# Variants of a minibinder against archaeal ribosomal protein L30e

The target is the archaeal 50S ribosomal protein L30e.

Target sequence: MPIRLTRFHTPEERAVIERISQEVSVVKETGEIVYGAESTIQALQTETAQIVLITRYGKREIINKLKYLCKLSDTPFFMFPGDVRELGEACDRSHGISALAVLNPGSSDILKLNQGEDIESR

Starting binder sequence: PLPPHRRLPVVINEAPLPGGGKRVRVEIIVRDLSPAEQRRNERRIARLIRRARRHGWSVRVRYVRQ

Here is the predicted structure of the unmutated complex.
Amino acid sequence: MPIRLTRFHTPEERAVIERISQEVSVVKETGEIVYGAESTIQALQTETAQIVLITRYGKREIINKLKYLCKLSDTPFFMFPGDVRELGEACDRSHGISALAVLNPGSSDILKLNQGEDIESR
Amino acid sequence: PLPPHRRLPVVINEAPLPGGGKRVRVEIIVRDLSPAEQRRNERRIARLIRRARRHGWSVRVRYVRQ
Repeated sequence: MPIRLTRFHTPEERAVIERISQEVSVVKETGEIVYGAESTIQALQTETAQIVLITRYGKREIINKLKYLCKLSDTPFFMFPGDVRELGEACDRSHGISALAVLNPGSSDILKLNQGEDIESR
Repeated sequence: PLPPHRRLPVVINEAPLPGGGKRVRVEIIVRDLSPAEQRRNERRIARLIRRARRHGWSVRVRYVRQ
């Protein structure tokens, strides 16, 4: 299902959103993923997350808490260039999510999001 | 998800600094645990303290009863 974007995105942001949707689909088939802020917090607190995706546009307190927890656990995180609805749709979820944690990347390249040349600002 | 007793809750507080930036304080919440869980948590707590200090954050451990 194509992602329906409700705000203006640069071509670079659109490419990232589509890549994330693609990589999450592979994780769903070959790995392990949990969705939502509470599940992500639990994964960080138990040190089972290998990478976390966090919405760039959402409740600031939740975003900040997640970023601090990722840094505290030495877990890489990526700021998804969309809101909670768009991240939910990228993951083929029926409702919005502010974050997700990848516990096992399977055969996906989701961990490459945290390499400096891929998507993060340089 | 893992059982609650295997989690190590953290409370993060920040306050603005004069001239910009933020002061960050990390509270690590430790509940009464079995001896095996205590040993596991001791290593986790040490790692968390080291990481918080690497970021320049203050850290304290808070022990609570279940």

All structures and outcomes described here are computed predictions, untested by experiment.

## 1. G19A and W57Q

The loop changes G19A and W57Q together are far inferior by the score to the starting baseline. Binder Gly19 has no steady target contact, whereas Trp57 rests against target Tyr68, Lys71 and Leu72. The variant cannot be placed reliably. Loss of the aromatic ring is a plausible cause, but the pair does not isolate it.

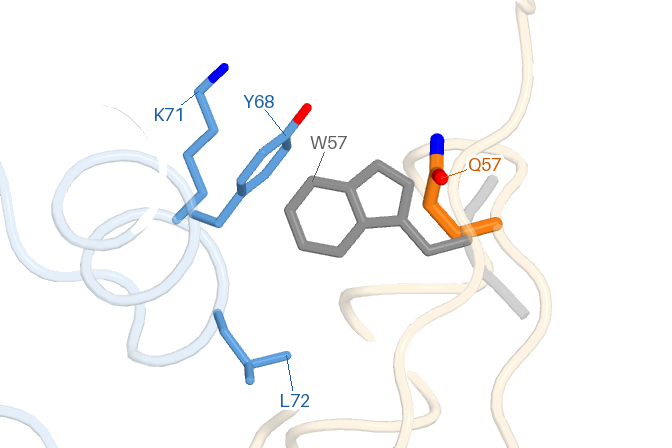
W57Q near target Tyr68, Lys71 and Leu72, with the old side chain gray, the new one orange and target residues blue. The close-ups each come from a single predicted structure, whose polar contacts are dashed; some don't hold up in repeat predictions, and the text doesn't count them.

## 2. V10L

Predicted binding is weaker with V10L, in the first strand. Binder Val10 only grazes target Gln45, Leu69 and Leu72, and with leucine the binding mode becomes uncertain. These light contacts offer no clear explanation.

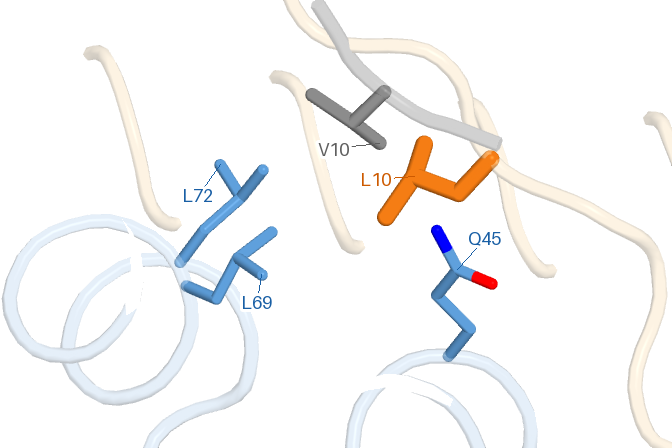
V10L with target Gln45, Leu69 and Leu72.

## 3. L8E

L8E is predicted to destabilize the complex greatly. Binder Leu8, in a loop, just reaches target Gln45, while the variant has no dependable placement. A charge may be poorly tolerated at this edge of the interface.

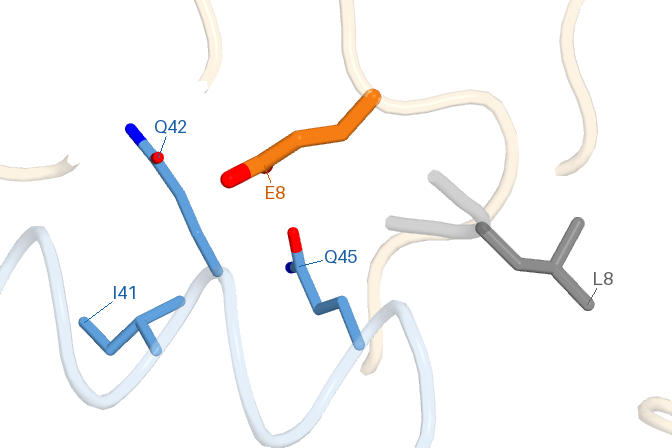
L8E beside target Ile41, Gln42 and Gln45.

## 4. L2F and A52L

Combining L2F with A52L makes predicted binding much weaker. Binder loop residue Leu2 has no consistent partner, and helical Ala52 brushes target Leu72. With both enlarged, no convincing complex emerges. Crowding is possible, though either change could be responsible.

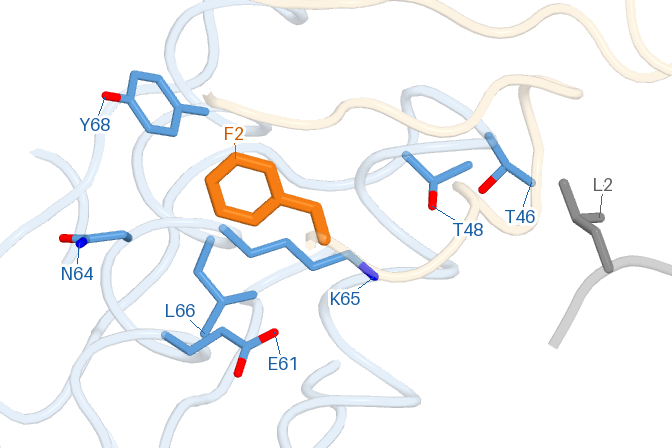
L2F with target residues including Asn64, Lys65 and Tyr68.

## 5. E14A

E14A, in the first strand, is predicted to stabilize the complex and enters the baseline. Binder Glu14 lies against target Tyr68 and hydrogen-bonds to it, whereas alanine keeps only the packing.

The binder also shifts. Its Leu8 meets target Thr46, its Val11 meets target Gln45, and its Ile12 forms a backbone-to-backbone hydrogen bond with that glutamine. Binder Ile12 leaves target Tyr68, and binder Arg44 loses its bond to the Gln45 backbone. The smaller side chain may let the strand settle more favorably.

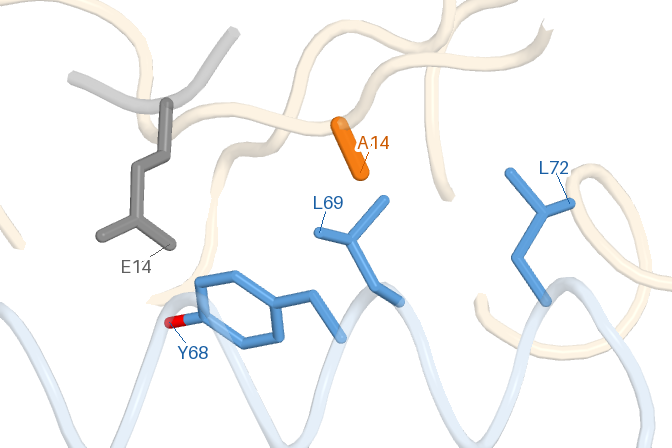
E14A with target Tyr68, Leu69 and Leu72.

## 6. R44E and H55L

The helix changes R44E and H55L are far inferior by the score. In the baseline, binder Arg44 forms a salt bridge with target Glu47, and binder His55 leans on target Lys71. The variant's position is unresolved. Repulsion between the glutamates could contribute, as could replacing the histidine ring.

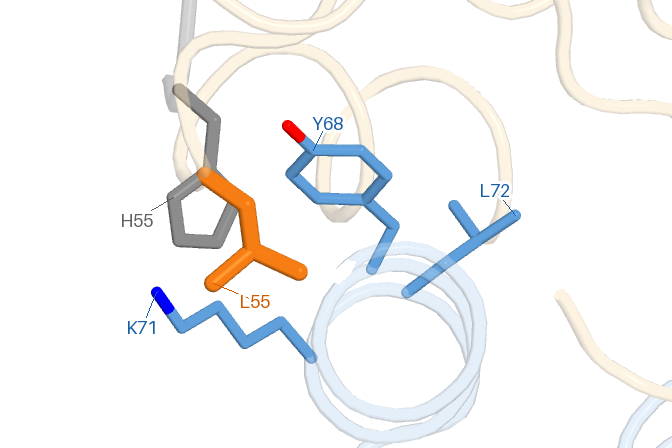
H55L near target Tyr68, Lys71 and Leu72.

## 7. V24T and A52V

Predicted binding is much weaker with V24T and A52V. Binder Val24, in the second strand, contacts target Tyr68, while binder Ala52 lightly touches target Leu72. No reliable arrangement remains. Threonine adds a hydroxyl to a hydrophobic contact, and valine is bulkier and less suited to a helix than alanine, so either may be costly.

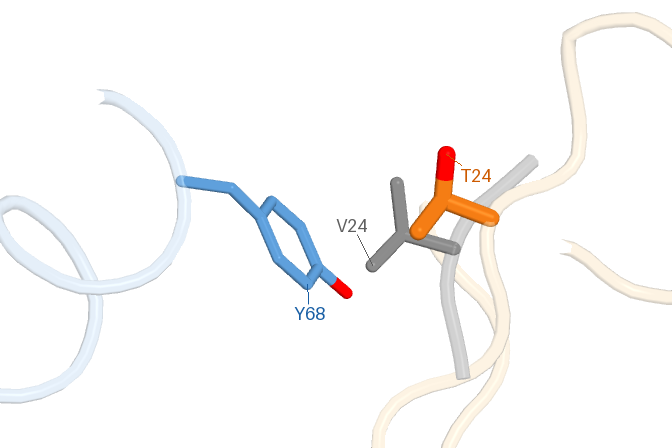
V24T beside target Tyr68.

## 8. R44M and R51E

R44M and R51E, both in the helix, are predicted to destabilize the complex severely. Binder Arg44 pairs with target Glu47, while binder Arg51 lies along target Leu72 and Asp74 and hydrogen-bonds to the Leu72 backbone. The variant lacks a well-defined binding mode. Removing two positive charges and adding a negative one probably suits this acidic patch poorly.

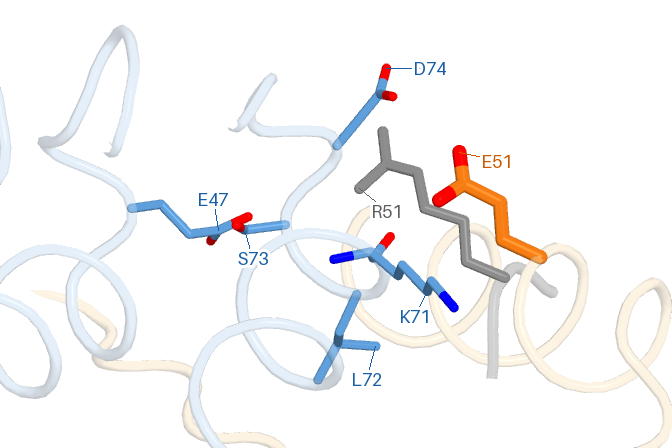
R51E with target residues including Glu47, Leu72 and Asp74.

## 9. W57Q

W57Q alone is far inferior by the score. Binder Trp57 covers target Tyr68 and Lys71 in this baseline, and glutamine leaves the binder without a trustworthy placement. This isolates the change first seen in variant 1 and suggests that a small polar amide cannot replace the broad indole surface.

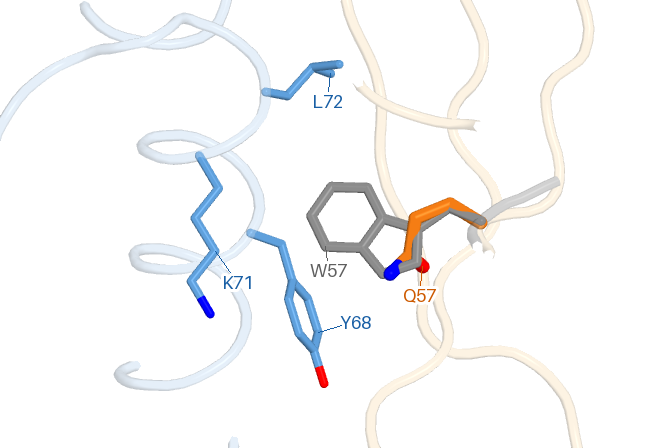
W57Q with target Tyr68, Lys71 and Leu72.

## 10. L48M

The helix change L48M leaves predicted binding about the same and is not retained. Binder Leu48 sits against target Leu72, which methionine only skims. As the binder shifts, its Leu8 gains contact with target Gln45 and its Ile12 with target Leu69, while its His5 and Val11 lose their packing. These gains and losses may cancel.

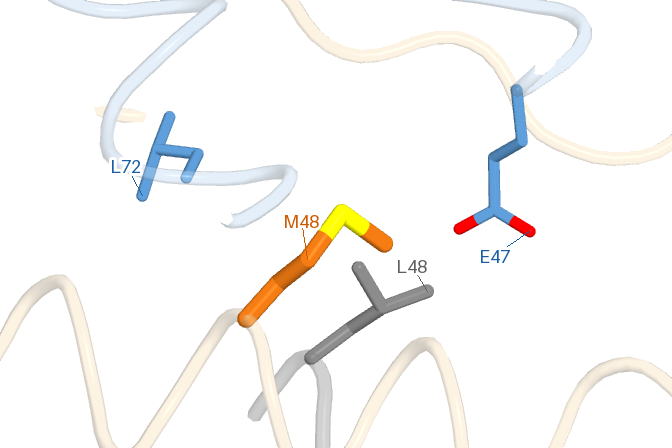
L48M near target Glu47 and Leu72.

## 11. I12H

With I12H, in the first strand, predicted binding is much weaker. Binder Ile12 shares a backbone hydrogen bond with target Gln45 and nestles among target Gln45, Glu47, Leu72 and Ser73. Histidine leaves the docking uncertain, perhaps because a rigid polar ring fits poorly where an aliphatic side chain sits.

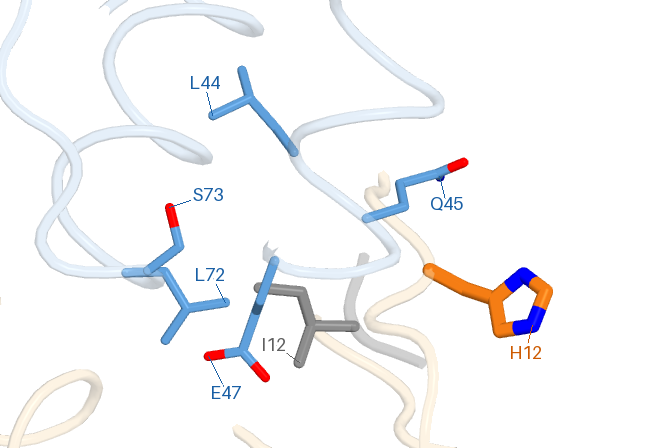
I12H among target Leu44, Gln45, Glu47, Leu72 and Ser73.

## 12. R44L

R44L is inferior by the score. The salt bridge from binder Arg44 to target Glu47 gives way to a faint leucine contact. The binder moves, and its Arg47 and Arg51 pair with Glu47 instead, but its His5 and Leu8 leave target Thr46 and its Val11 leaves target Gln45. The neighboring arginines apparently do not fully compensate.

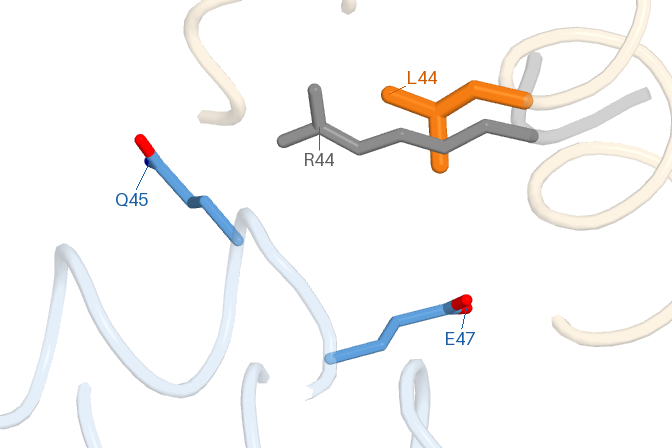
R44L beside target Gln45 and Glu47.

## 13. L48W

L48W is predicted to destabilize the complex greatly. Binder Leu48 contacts target Leu72, but with tryptophan no credible pose is found. Since methionine is tolerated here, the large rigid ring is probably difficult to accommodate.

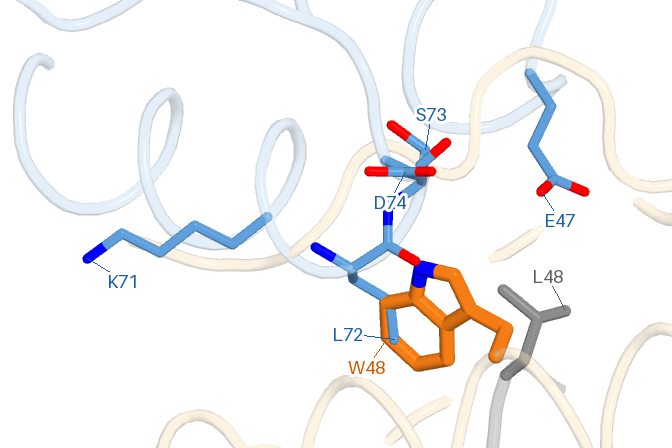
L48W with target residues including Glu47, Leu72 and Ser73.

## 14. V10L and I12V

The strand changes V10L and I12V are far superior by the score, and both join the baseline. Binder Leu10, like valine before it, only grazes target Gln45. Binder Val12 keeps a backbone hydrogen bond to Gln45 and trades isoleucine's packing partners for target Leu69.

Binder Leu8 now rests on Gln45, and binder Arg44 regains its bond to that residue's backbone while lying against target Glu47. Contacts from binder His5, Val11 and Asn13 are lost. The pair may redistribute bulk favorably along the strand. V10L alone is unfavorable in the starting design, but neither change is isolated in this background, so neither earns sole credit.

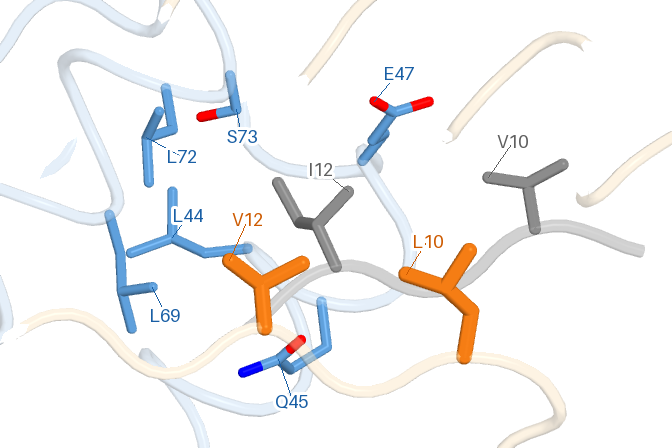
V10L and I12V with target residues including Gln45, Leu69 and Leu72.

## 15. P9L

Predicted binding is much weaker with the loop change P9L. Neither side chain steadily touches the target, yet binder Leu8, Arg44 and Arg51 lose packing against target Gln45, Glu47 and Ser73, respectively. Proline may act indirectly by restraining the loop.

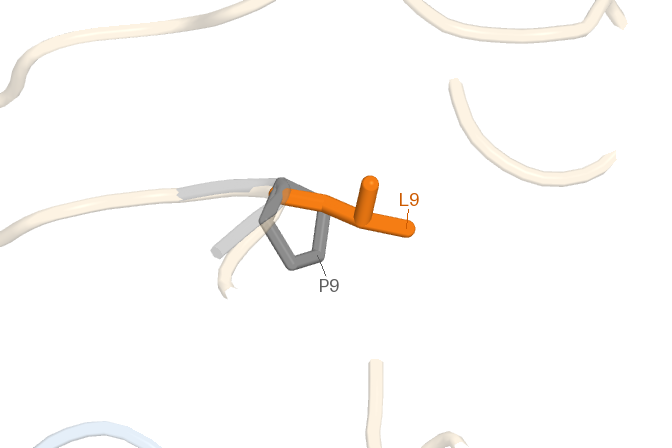
P9L, with no target residue close enough to be drawn.

## 16. P16R

P16R, in the first strand, is predicted to stabilize the complex and is retained. Both proline and arginine contact target Tyr68, and binder Arg51 loses a salt bridge with target Glu47. Arginine's long, cationic side chain may suit the aromatic ring, but the contacts alone do not explain the gain.

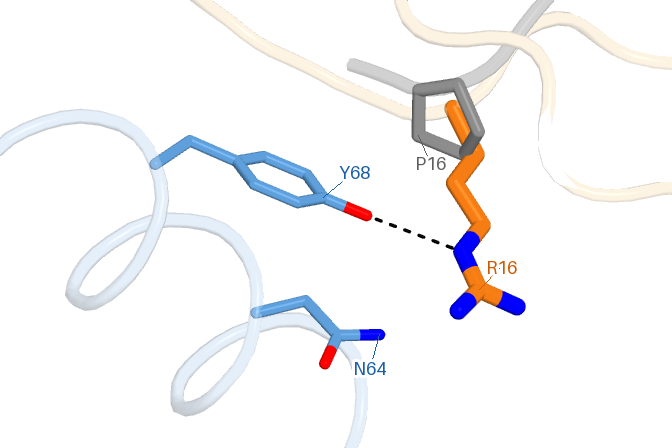
P16R near target Asn64 and Tyr68.

## Final design and target preferences

The best design carries V10L, I12V, E14A and P16R. It is far superior to the start by the score, and its interface is predicted with confidence.

Final binder sequence: PLPPHRRLPLVVNAARLPGGGKRVRVEIIVRDLSPAEQRRNERRIARLIRRARRHGWSVRVRYVRQ

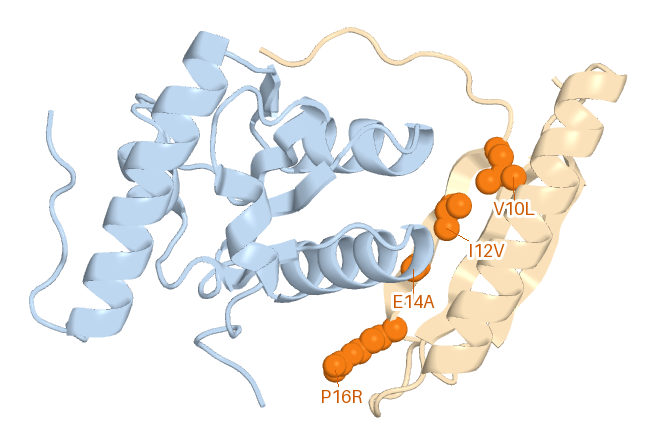
The final complex, with the target pale blue, the binder pale orange and side chains that differ from the start as orange spheres.

The predictions favor a largely hydrophobic surface over target Tyr68, Leu69, Lys71 and Leu72. On the binder, this means aromatic Trp57, aliphatic Val24 and Val26, and leucine or methionine at position 48. Along its first strand they favor small Ala14, Arg16 against target Tyr68, and Leu10 together with Val12, whose backbone bonds to target Gln45. Acidic target Glu47 and Asp74 are met by binder arginines 44, 47, 51 and 54, of which only Arg44 is tested singly.

The predictions argue against glutamine at binder position 57, histidine at 12, tryptophan at 48, glutamate at 8 and leucine at 44. They also favor keeping binder Pro9, despite its lack of steady target contact. Acidic residues on the arginine face and larger residues at position 52 look unfavorable too, although that evidence comes only from paired changes.